A binder for this site on a bacterial peptidase C51 domain-containing protein faces a mixed chemical problem. The surface combines aromatic and aliphatic side chains, charged groups, and a strand whose backbone offers hydrogen bonds. The candidate is a 78-residue minibinder.

Target sequence: MEWCACFVSWCYNQAGKSEPRFAGCEWQGVPWFQSRGQWGARGYENIAPGDAIFFDWDLDGVADHVGLVLGRDGSRVYTVEGNSGDACKIKSYDLNYQCIKGYGLMNW

Starting binder: MSEEEGGMFAFLLDLMIDNPEKTKKELKEMGLSDDDINETEAEFSQKELMEADRDGMRRIMDEAFERWKKKVIEKKAS

Structure prediction before any mutation:
Amino acid sequence: MEWCACFVSWCYNQAGKSEPRFAGCEWQGVPWFQSRGQWGARGYENIAPGDAIFFDWDLDGVADHVGLVLGRDGSRVYTVEGNSGDACKIKSYDLNYQCIKGYGLMNW
Amino acid sequence: MSEEEGGMFAFLLDLMIDNPEKTKKELKEMGLSDDDINETEAEFSQKELMEADRDGMRRIMDEAFERWKKKVIEKKAS
Repeated sequence: MEWCACFVSWCYNQAGKSEPRFAGCEWQGVPWFQSRGQWGARGYENIAPGDAIFFDWDLDGVADHVGLVLGRDGSRVYTVEGNSGDACKIKSYDLNYQCIKGYGLMNW
Repeated sequence: MSEEEGGMFAFLLDLMIDNPEKTKKELKEMGLSDDDINETEAEFSQKELMEADRDGMRRIMDEAFERWKKKVIEKKAS
């Protein structure tokens, strides 16, 4: 069970979505989006608030973390992310940050 | 749809988008650069947020960004 994935799923549930619902980044979340053709690689131009952002910290091709996209501001993407320490964070990253694996594109 | 909630998520999303933008604007008006601000990192309790009503969510976000703003200002001043 990954707390970051549970947080993102909770947000979608609050928006009235029954799917996606996942507790694991690589084994559930990524495949859910990719199998539906709802995936954007790092640098995808049309990311929007509510899309999922997946991270690969080790660069081994396996997603380690997920957050929600809040938006873009120039060369930065802003996110909200949950974690195991009962702390949510609103953070920003360079759009080309090497550890961004890609985006799960929500169909609202 | 203008149901009474319009969606708790939509309300929360607006708070999470509006606060960073407002805070960044205030810091830039004070003369801070994009480099000073790029390490945006507001922090709040997930449990408290998930248990809050709309008024509570607003308070949680406001306080998180006030703390972040103070940290950025103090770092620049030191």

All structures and binding outcomes here are computed, with no experiment behind them. Each trial mutates the baseline, meaning the best binder so far.

## Trial 1: positions 41 and 46

Problem: Would you expect E41->P and Q46->M to help the binder engage the target?

Solution: Yes, they should help, and both enter the baseline. In the binder's third helix, M46 keeps glutamine's contacts with target F7, C88 and D86 and adds target W3 and G82. A flexible, nonpolar side chain plausibly suits these aromatic surroundings. Loop residue P41 still rests against target K89 but gives up the salt bridge. Neither mutation can be credited alone.

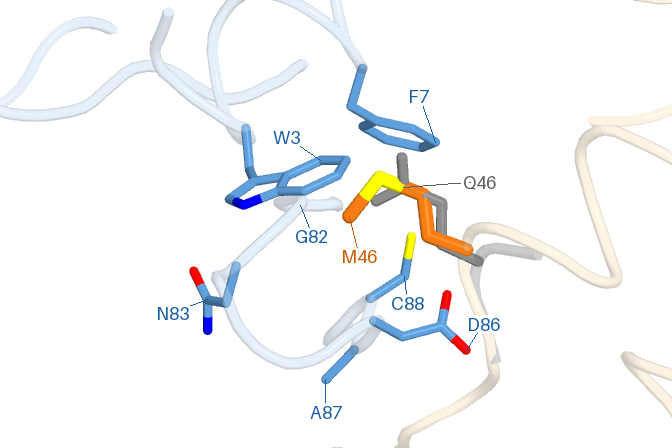
Q46->M near target W3, F7, G82, D86 and C88, with the old side chain gray, the new one orange and target residues blue. Here and below, any dashes link polar atoms that lie close in one sampled model; the text follows the consensus of the predictions, so the two can differ.

## Trial 2: positions 17 and 43

Problem: Classify predicted binding after I17->L and E43->R as increased, decreased or unchanged.

Solution: Greatly decreased, so the baseline stays. Beforehand, I17 in the binder's first helix meets target P49 and L70, while strand residue E43 lies against target A87 and K89. The variant cannot be placed reliably. Arginine might repel that lysine, or leucine's different branching might fit poorly.

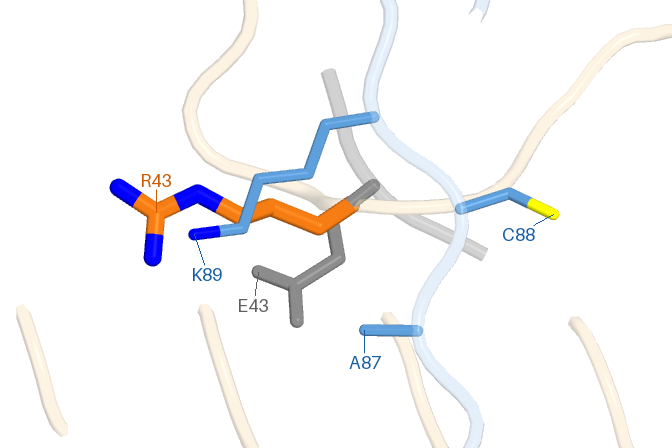
E43->R overlaid on the earlier pose, beside target A87, C88 and K89.

## Trial 3: positions 5 and 12

Problem: Is predicted binding lower or higher after E5->K and L12->S?

Solution: Much lower, and neither is kept. Binder loop residue E5 grazes target A15 and W108, and first-helix L12 grazes target W10. Neither replacement holds a steady contact. Such small losses hardly explain the drop, though serine may destabilize the helix.

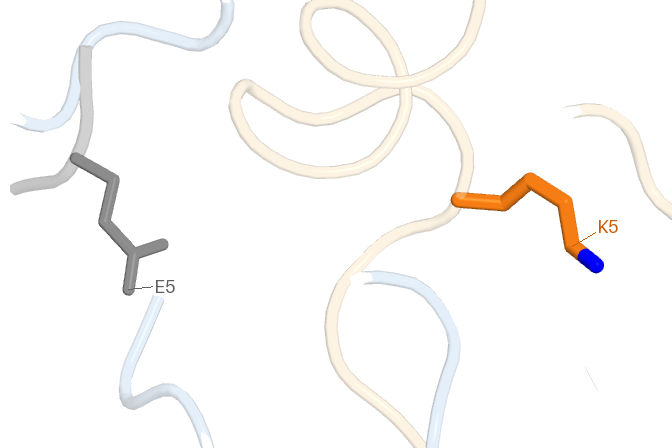
E5->K with the old binder overlaid on the new pose and no target residue close enough to draw.

## Trial 4: positions 5 and 45

Problem: Are E5->D and S45->N harmful or helpful to the modelled complex?

Solution: Harmful, so both are dropped. D5 brushes the same target residues as E5. On the binder's strand, N45 touches target D86 without serine's hydrogen bond, and binder K47 loses its backbone bond to that aspartate too. The larger amide may disturb a closely spaced polar network.

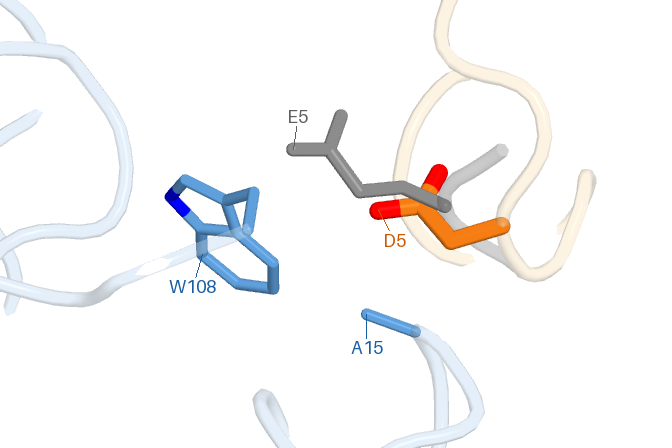
E5->D beside target A15 and W108.

## Trial 5: positions 6 and 47

Problem: Would you expect G6->Y and K47->Y to help engagement?

Solution: No, they should hinder it severely, and the baseline stands. Binder loop residue G6 lies just within reach of target Q14 and A15, and K47 makes a backbone hydrogen bond to target D86. No dependable pose emerges for the variant. Tyrosine may demand room, or restrict backbone angles, where glycine does not.

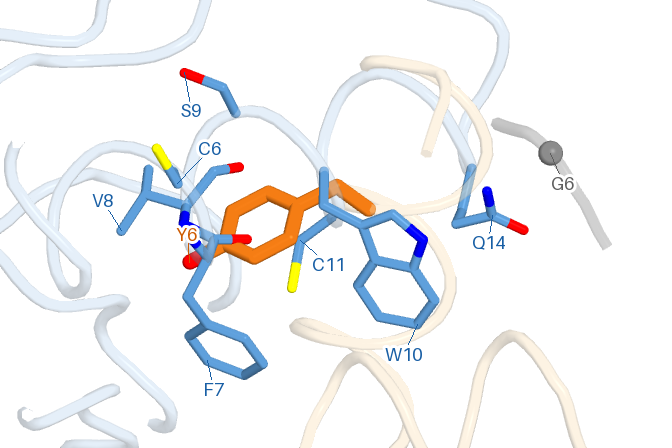
G6->Y overlaid on the earlier pose, near target F7, W10, C11 and Q14.

## Trial 6: positions 1 and 49

Problem: Do M1->E and L49->K leave predicted binding increased, decreased or unchanged?

Solution: Sharply decreased, and neither carries forward. In the baseline, the binder's terminal M1 covers target W108, and third-helix L49 covers target F7 and W10. The variant's placement is uncertain, but both mutations put charges at nonpolar contacts, where shedding water is probably costly.

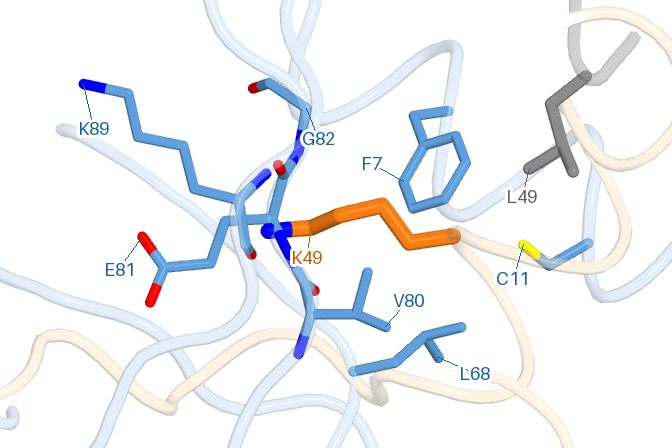
L49->K overlaid on the earlier pose, with target residues including F7, C11, L68 and V80.

## Trial 7: positions 5 and 41

Problem: Is computed binding lower or higher after E5->L and P41->I?

Solution: Far lower, leaving the baseline as it is. Binder E5 has only glancing contacts, while P41 leans on target K89. With no trustworthy new pose, the cause is unclear. Proline's rigidity may help set up the strand that follows it.

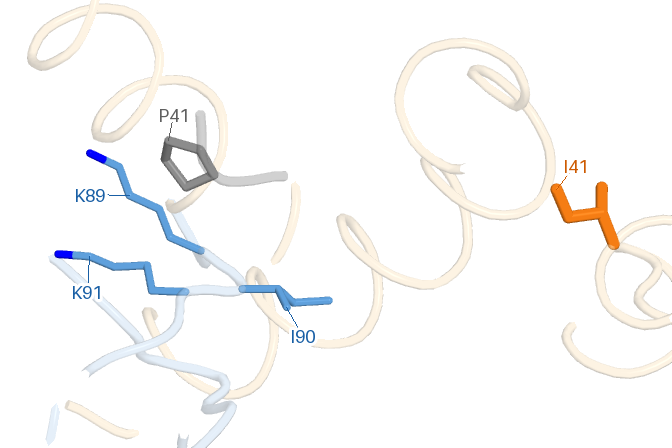
P41->I overlaid on the earlier pose, beside target K89, I90 and K91.

## Trial 8: positions 5 and 13

Problem: Are E5->M and L13->M harmful or helpful to the predicted complex?

Solution: Neither; they are roughly neutral and are not kept. In the first helix, M13 settles against target P49 and L70, which leucine only skims. M5 grazes target A15, and binder M1 loses target W108. Gain and loss may cancel, and the charge at position 5 appears dispensable.

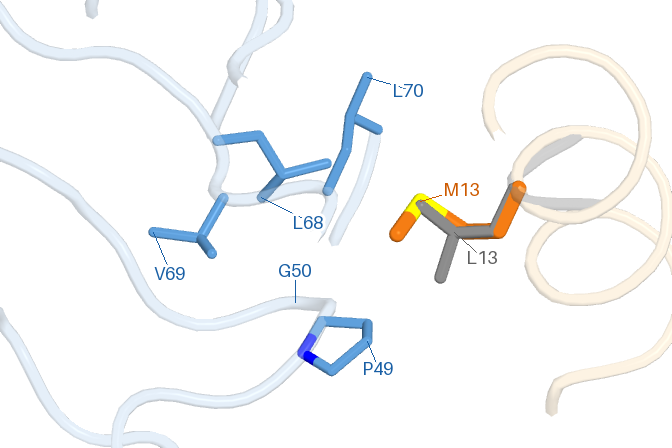
L13->M near target P49, G50, L68, V69 and L70.

## Trial 9: positions 9 and 44

Problem: Should F9->I and F44->W help the binder engage the target?

Solution: No, they are expected to hinder it badly, and both are discarded. First-helix F9 nestles among target C11, Q14, A15, G50, L68 and W108. Strand residue F44 covers target V80, C88 and I90. The variant has no convincing pose. Isoleucine may underfill the first site, or tryptophan may crowd the second.

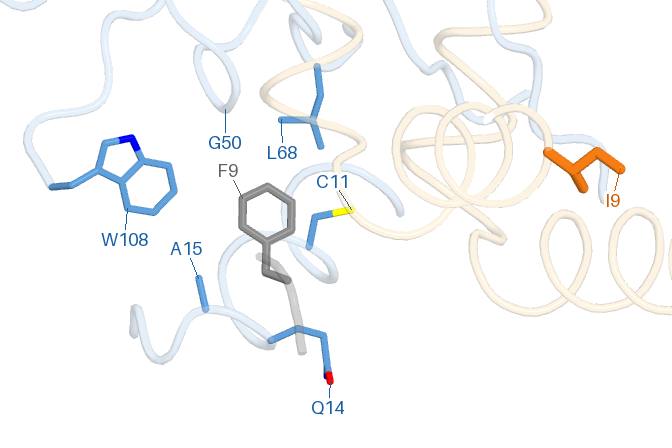
F9->I overlaid on the earlier pose, among target C11, Q14, A15, G50, L68 and W108.

## Trial 10: positions 12 and 20

Problem: Classify predicted binding after L12->F and P20->L as increased, decreased or unchanged.

Solution: Increased, and both join the baseline. F12 reaches target F7, whereas leucine only brushes target W10. L20 meets target Y78, where proline has no steady contact. Binder K24 also gains a salt bridge to target D73 and a hydrogen bond to Y78. Added nonpolar surface and a more regular first helix without proline could both contribute.

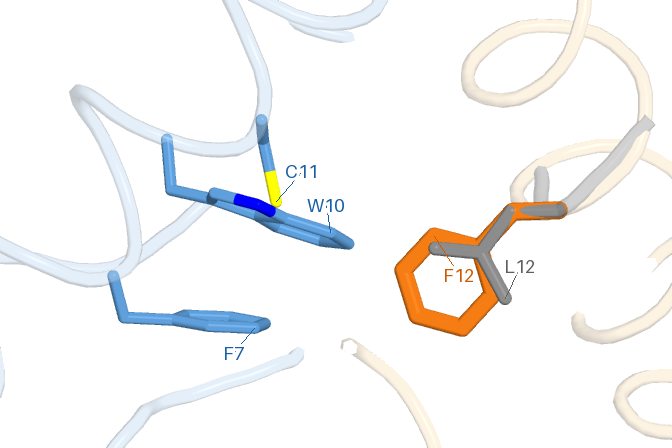
L12->F beside target F7, W10 and C11.

## Trial 11: position 28

Problem: Is predicted binding lower or higher after K28->S?

Solution: Essentially the same, so K28 stays. This first-helix lysine only just reaches target D73, and serine makes no lasting contact. A nearby opposite charge seems to add little without a close interaction.

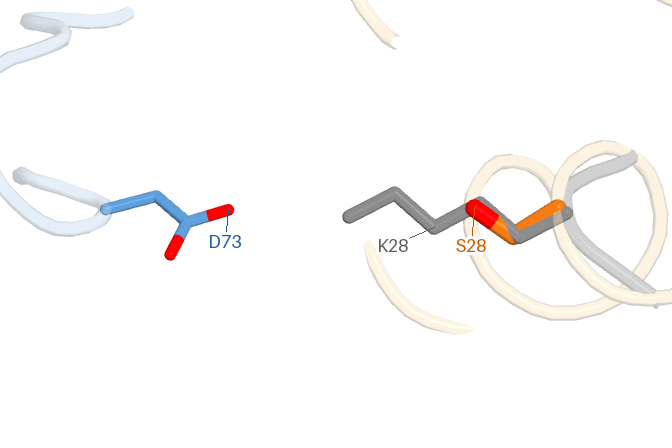
K28->S near target D73.

## Trial 12: positions 17 and 65

Problem: Are I17->T and F65->W harmful or helpful to the modelled complex?

Solution: Very harmful, and neither is retained. T17 keeps target L70 but loses target P49, while W65 in the fourth helix touches target I90 as phenylalanine does. Binder F9 loses target G50. A hydroxyl on a nonpolar patch or an oversized ring could be responsible.

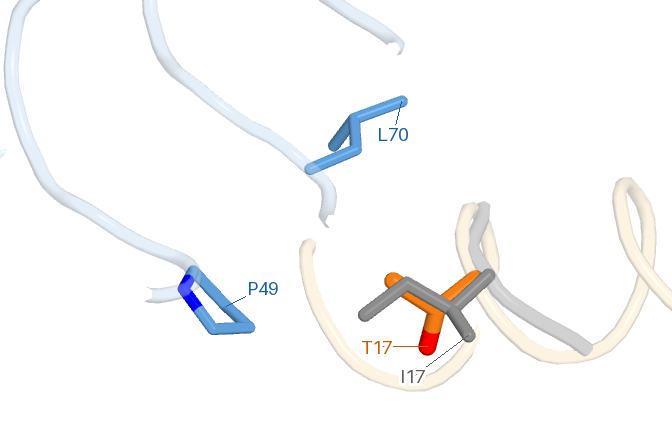
I17->T beside target P49 and L70.

## Trial 13: positions 12 and 44

Problem: Would you expect F12->L and F44->I to help engagement?

Solution: No, they should hinder it, so both phenylalanines remain. L12 loses target F7. I44 preserves the backbone bond to target C88 and the contact with I90, but no longer packs against target V80 or C88. A new salt bridge from binder E43 to target K89 apparently cannot offset the lost packing.

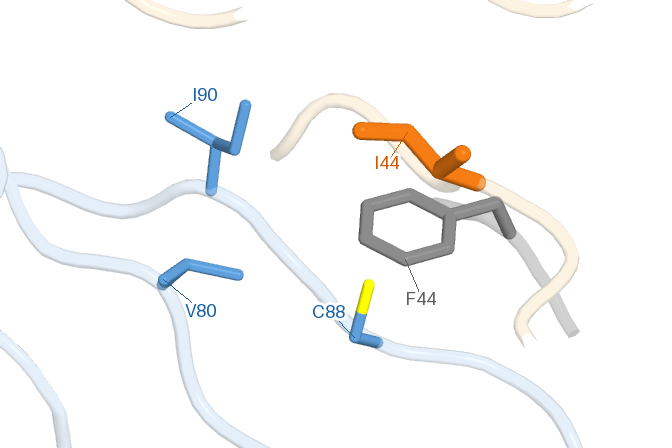
F44->I beside target V80, C88 and I90.

## Trial 14: position 36

Problem: Does D36->E leave computed binding increased, decreased or unchanged?

Solution: Essentially unchanged, and D36 stays. Neither acid at this second-helix position holds a steady contact with the target. Binder N38 loses a hydrogen bond to target S92 at little apparent cost.

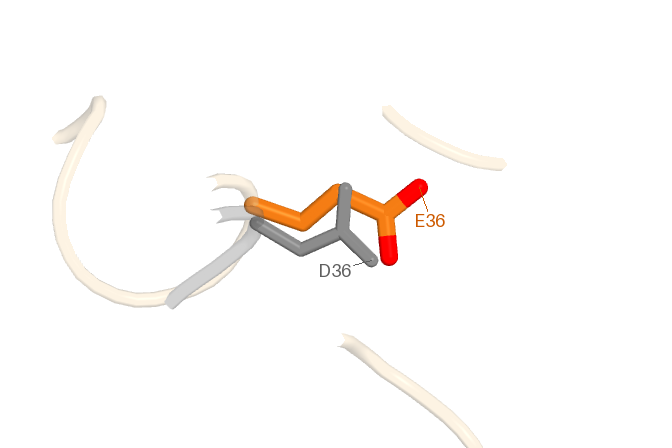
D36->E, with no target residue near enough to draw.

## Trial 15: positions 6 and 42

Problem: Is predicted binding lower or higher after G6->L and A42->P?

Solution: Lower, and the baseline holds. L6 gains target W108, and P42 adds packing against target I90 while keeping a backbone bond to it. However, binder I17 loses target P49, and binder N38 loses target Y78. Proline in the strand, or bulk in place of glycine, may shift the binder.

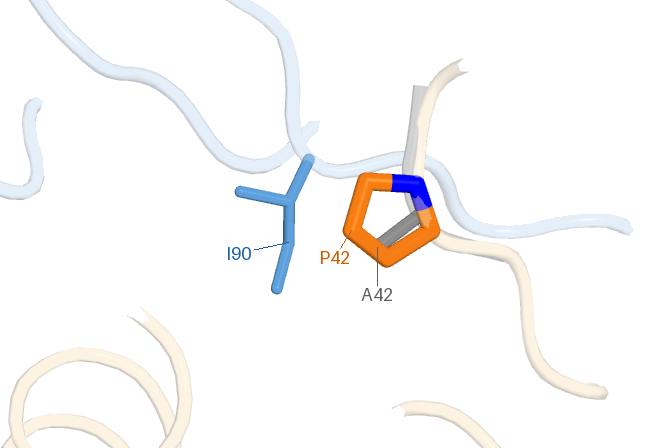
A42->P beside target I90.

## Trial 16: positions 47 and 49

Problem: Are K47->H and L49->A harmful or helpful to the predicted complex?

Solution: Roughly neutral, so neither is adopted. H47 retains the bond to target D86, which uses the binder's backbone. A49 loses target F7 and only skims W10. New contacts from binder L20 to target I90 and binder M46 to target A87 may compensate.

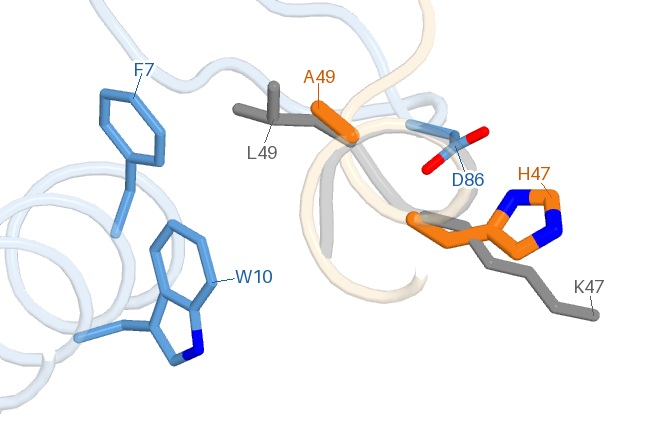
K47->H and L49->A near target F7, W10 and D86.

## Trial 17: position 49

Problem: Would you expect L49->F to help the binder engage the target?

Solution: Yes, it should help, and it enters the baseline. F49 keeps target W10 while giving up target F7. Binder F12 also leaves F7 and now lies against target W10, C11 and Q14. This lone mutation earns the credit, though part of its effect may come through the repacking of F12.

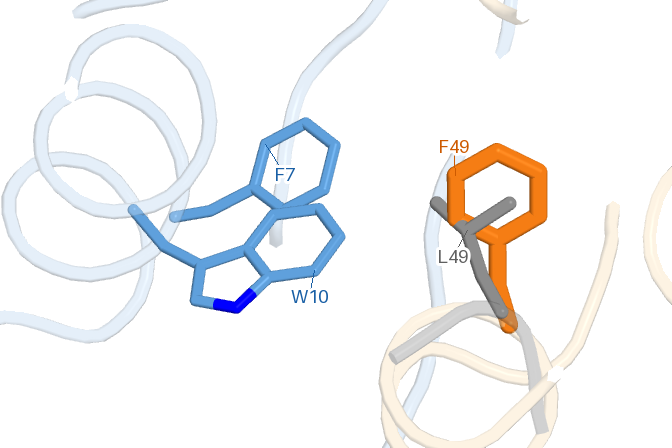
L49->F beside target F7 and W10.

## Trial 18: positions 44 and 65

Problem: Classify predicted binding after F44->L and F65->M as increased, decreased or unchanged.

Solution: Decreased, and both are set aside. L44 keeps its backbone bond and packing with target C88 but loses target V80 and I90. M65 scarcely reaches I90, and binder M16 loses it too. The two rings probably cover this nonpolar patch better than the aliphatic chains do.

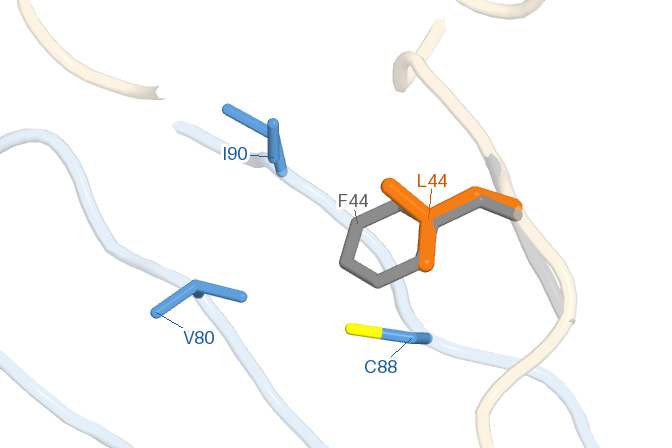
F44->L beside target V80, C88 and I90.

## The resulting design

The best design comes from trial 17 and carries L12->F, P20->L, E41->P, Q46->M and L49->F. Its interface is confidently modelled and predicted to be far better than the starting one.

Final binder: MSEEEGGMFAFFLDLMIDNLEKTKKELKEMGLSDDDINETPAEFSMKEFMEADRDGMRRIMDEAFERWKKKVIEKKAS

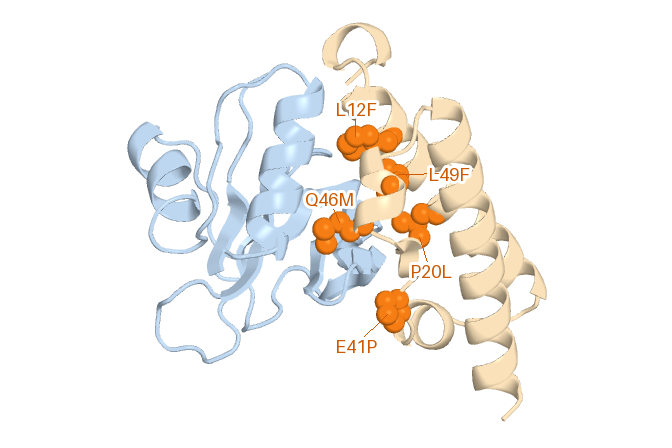
The final complex, with the target pale blue, the binder pale orange and side chains that differ from the start as orange spheres.

## What this target wants

The predictions favor broad nonpolar coverage. On the binder's first helix, F9 fills the site around target C11, L68 and W108, while L13, M16, I17 and L20 span target P49, L70, Y78 and I90. Aromatic F12 and F49 share target W10, flexible M46 meets target F7, and F44 and F65 cover target I90. Only F49 shows its benefit in isolation.

The favored designs also pair the backbones of binder A42 and F44 with target I90 and C88, just after binder P41. Small, polar S45 and the backbones of M46 and K47 hold target D86, and binder K24 supplies a positive charge for target D73.

The predictions disfavor variants that put polar or charged groups at binder positions 1, 12, 17 or 49, replace the phenylalanines at 9, 44 or 65, enlarge G6 or S45, or place proline at 42. Each of these warnings rests on paired mutations, so the individual causes remain inferences.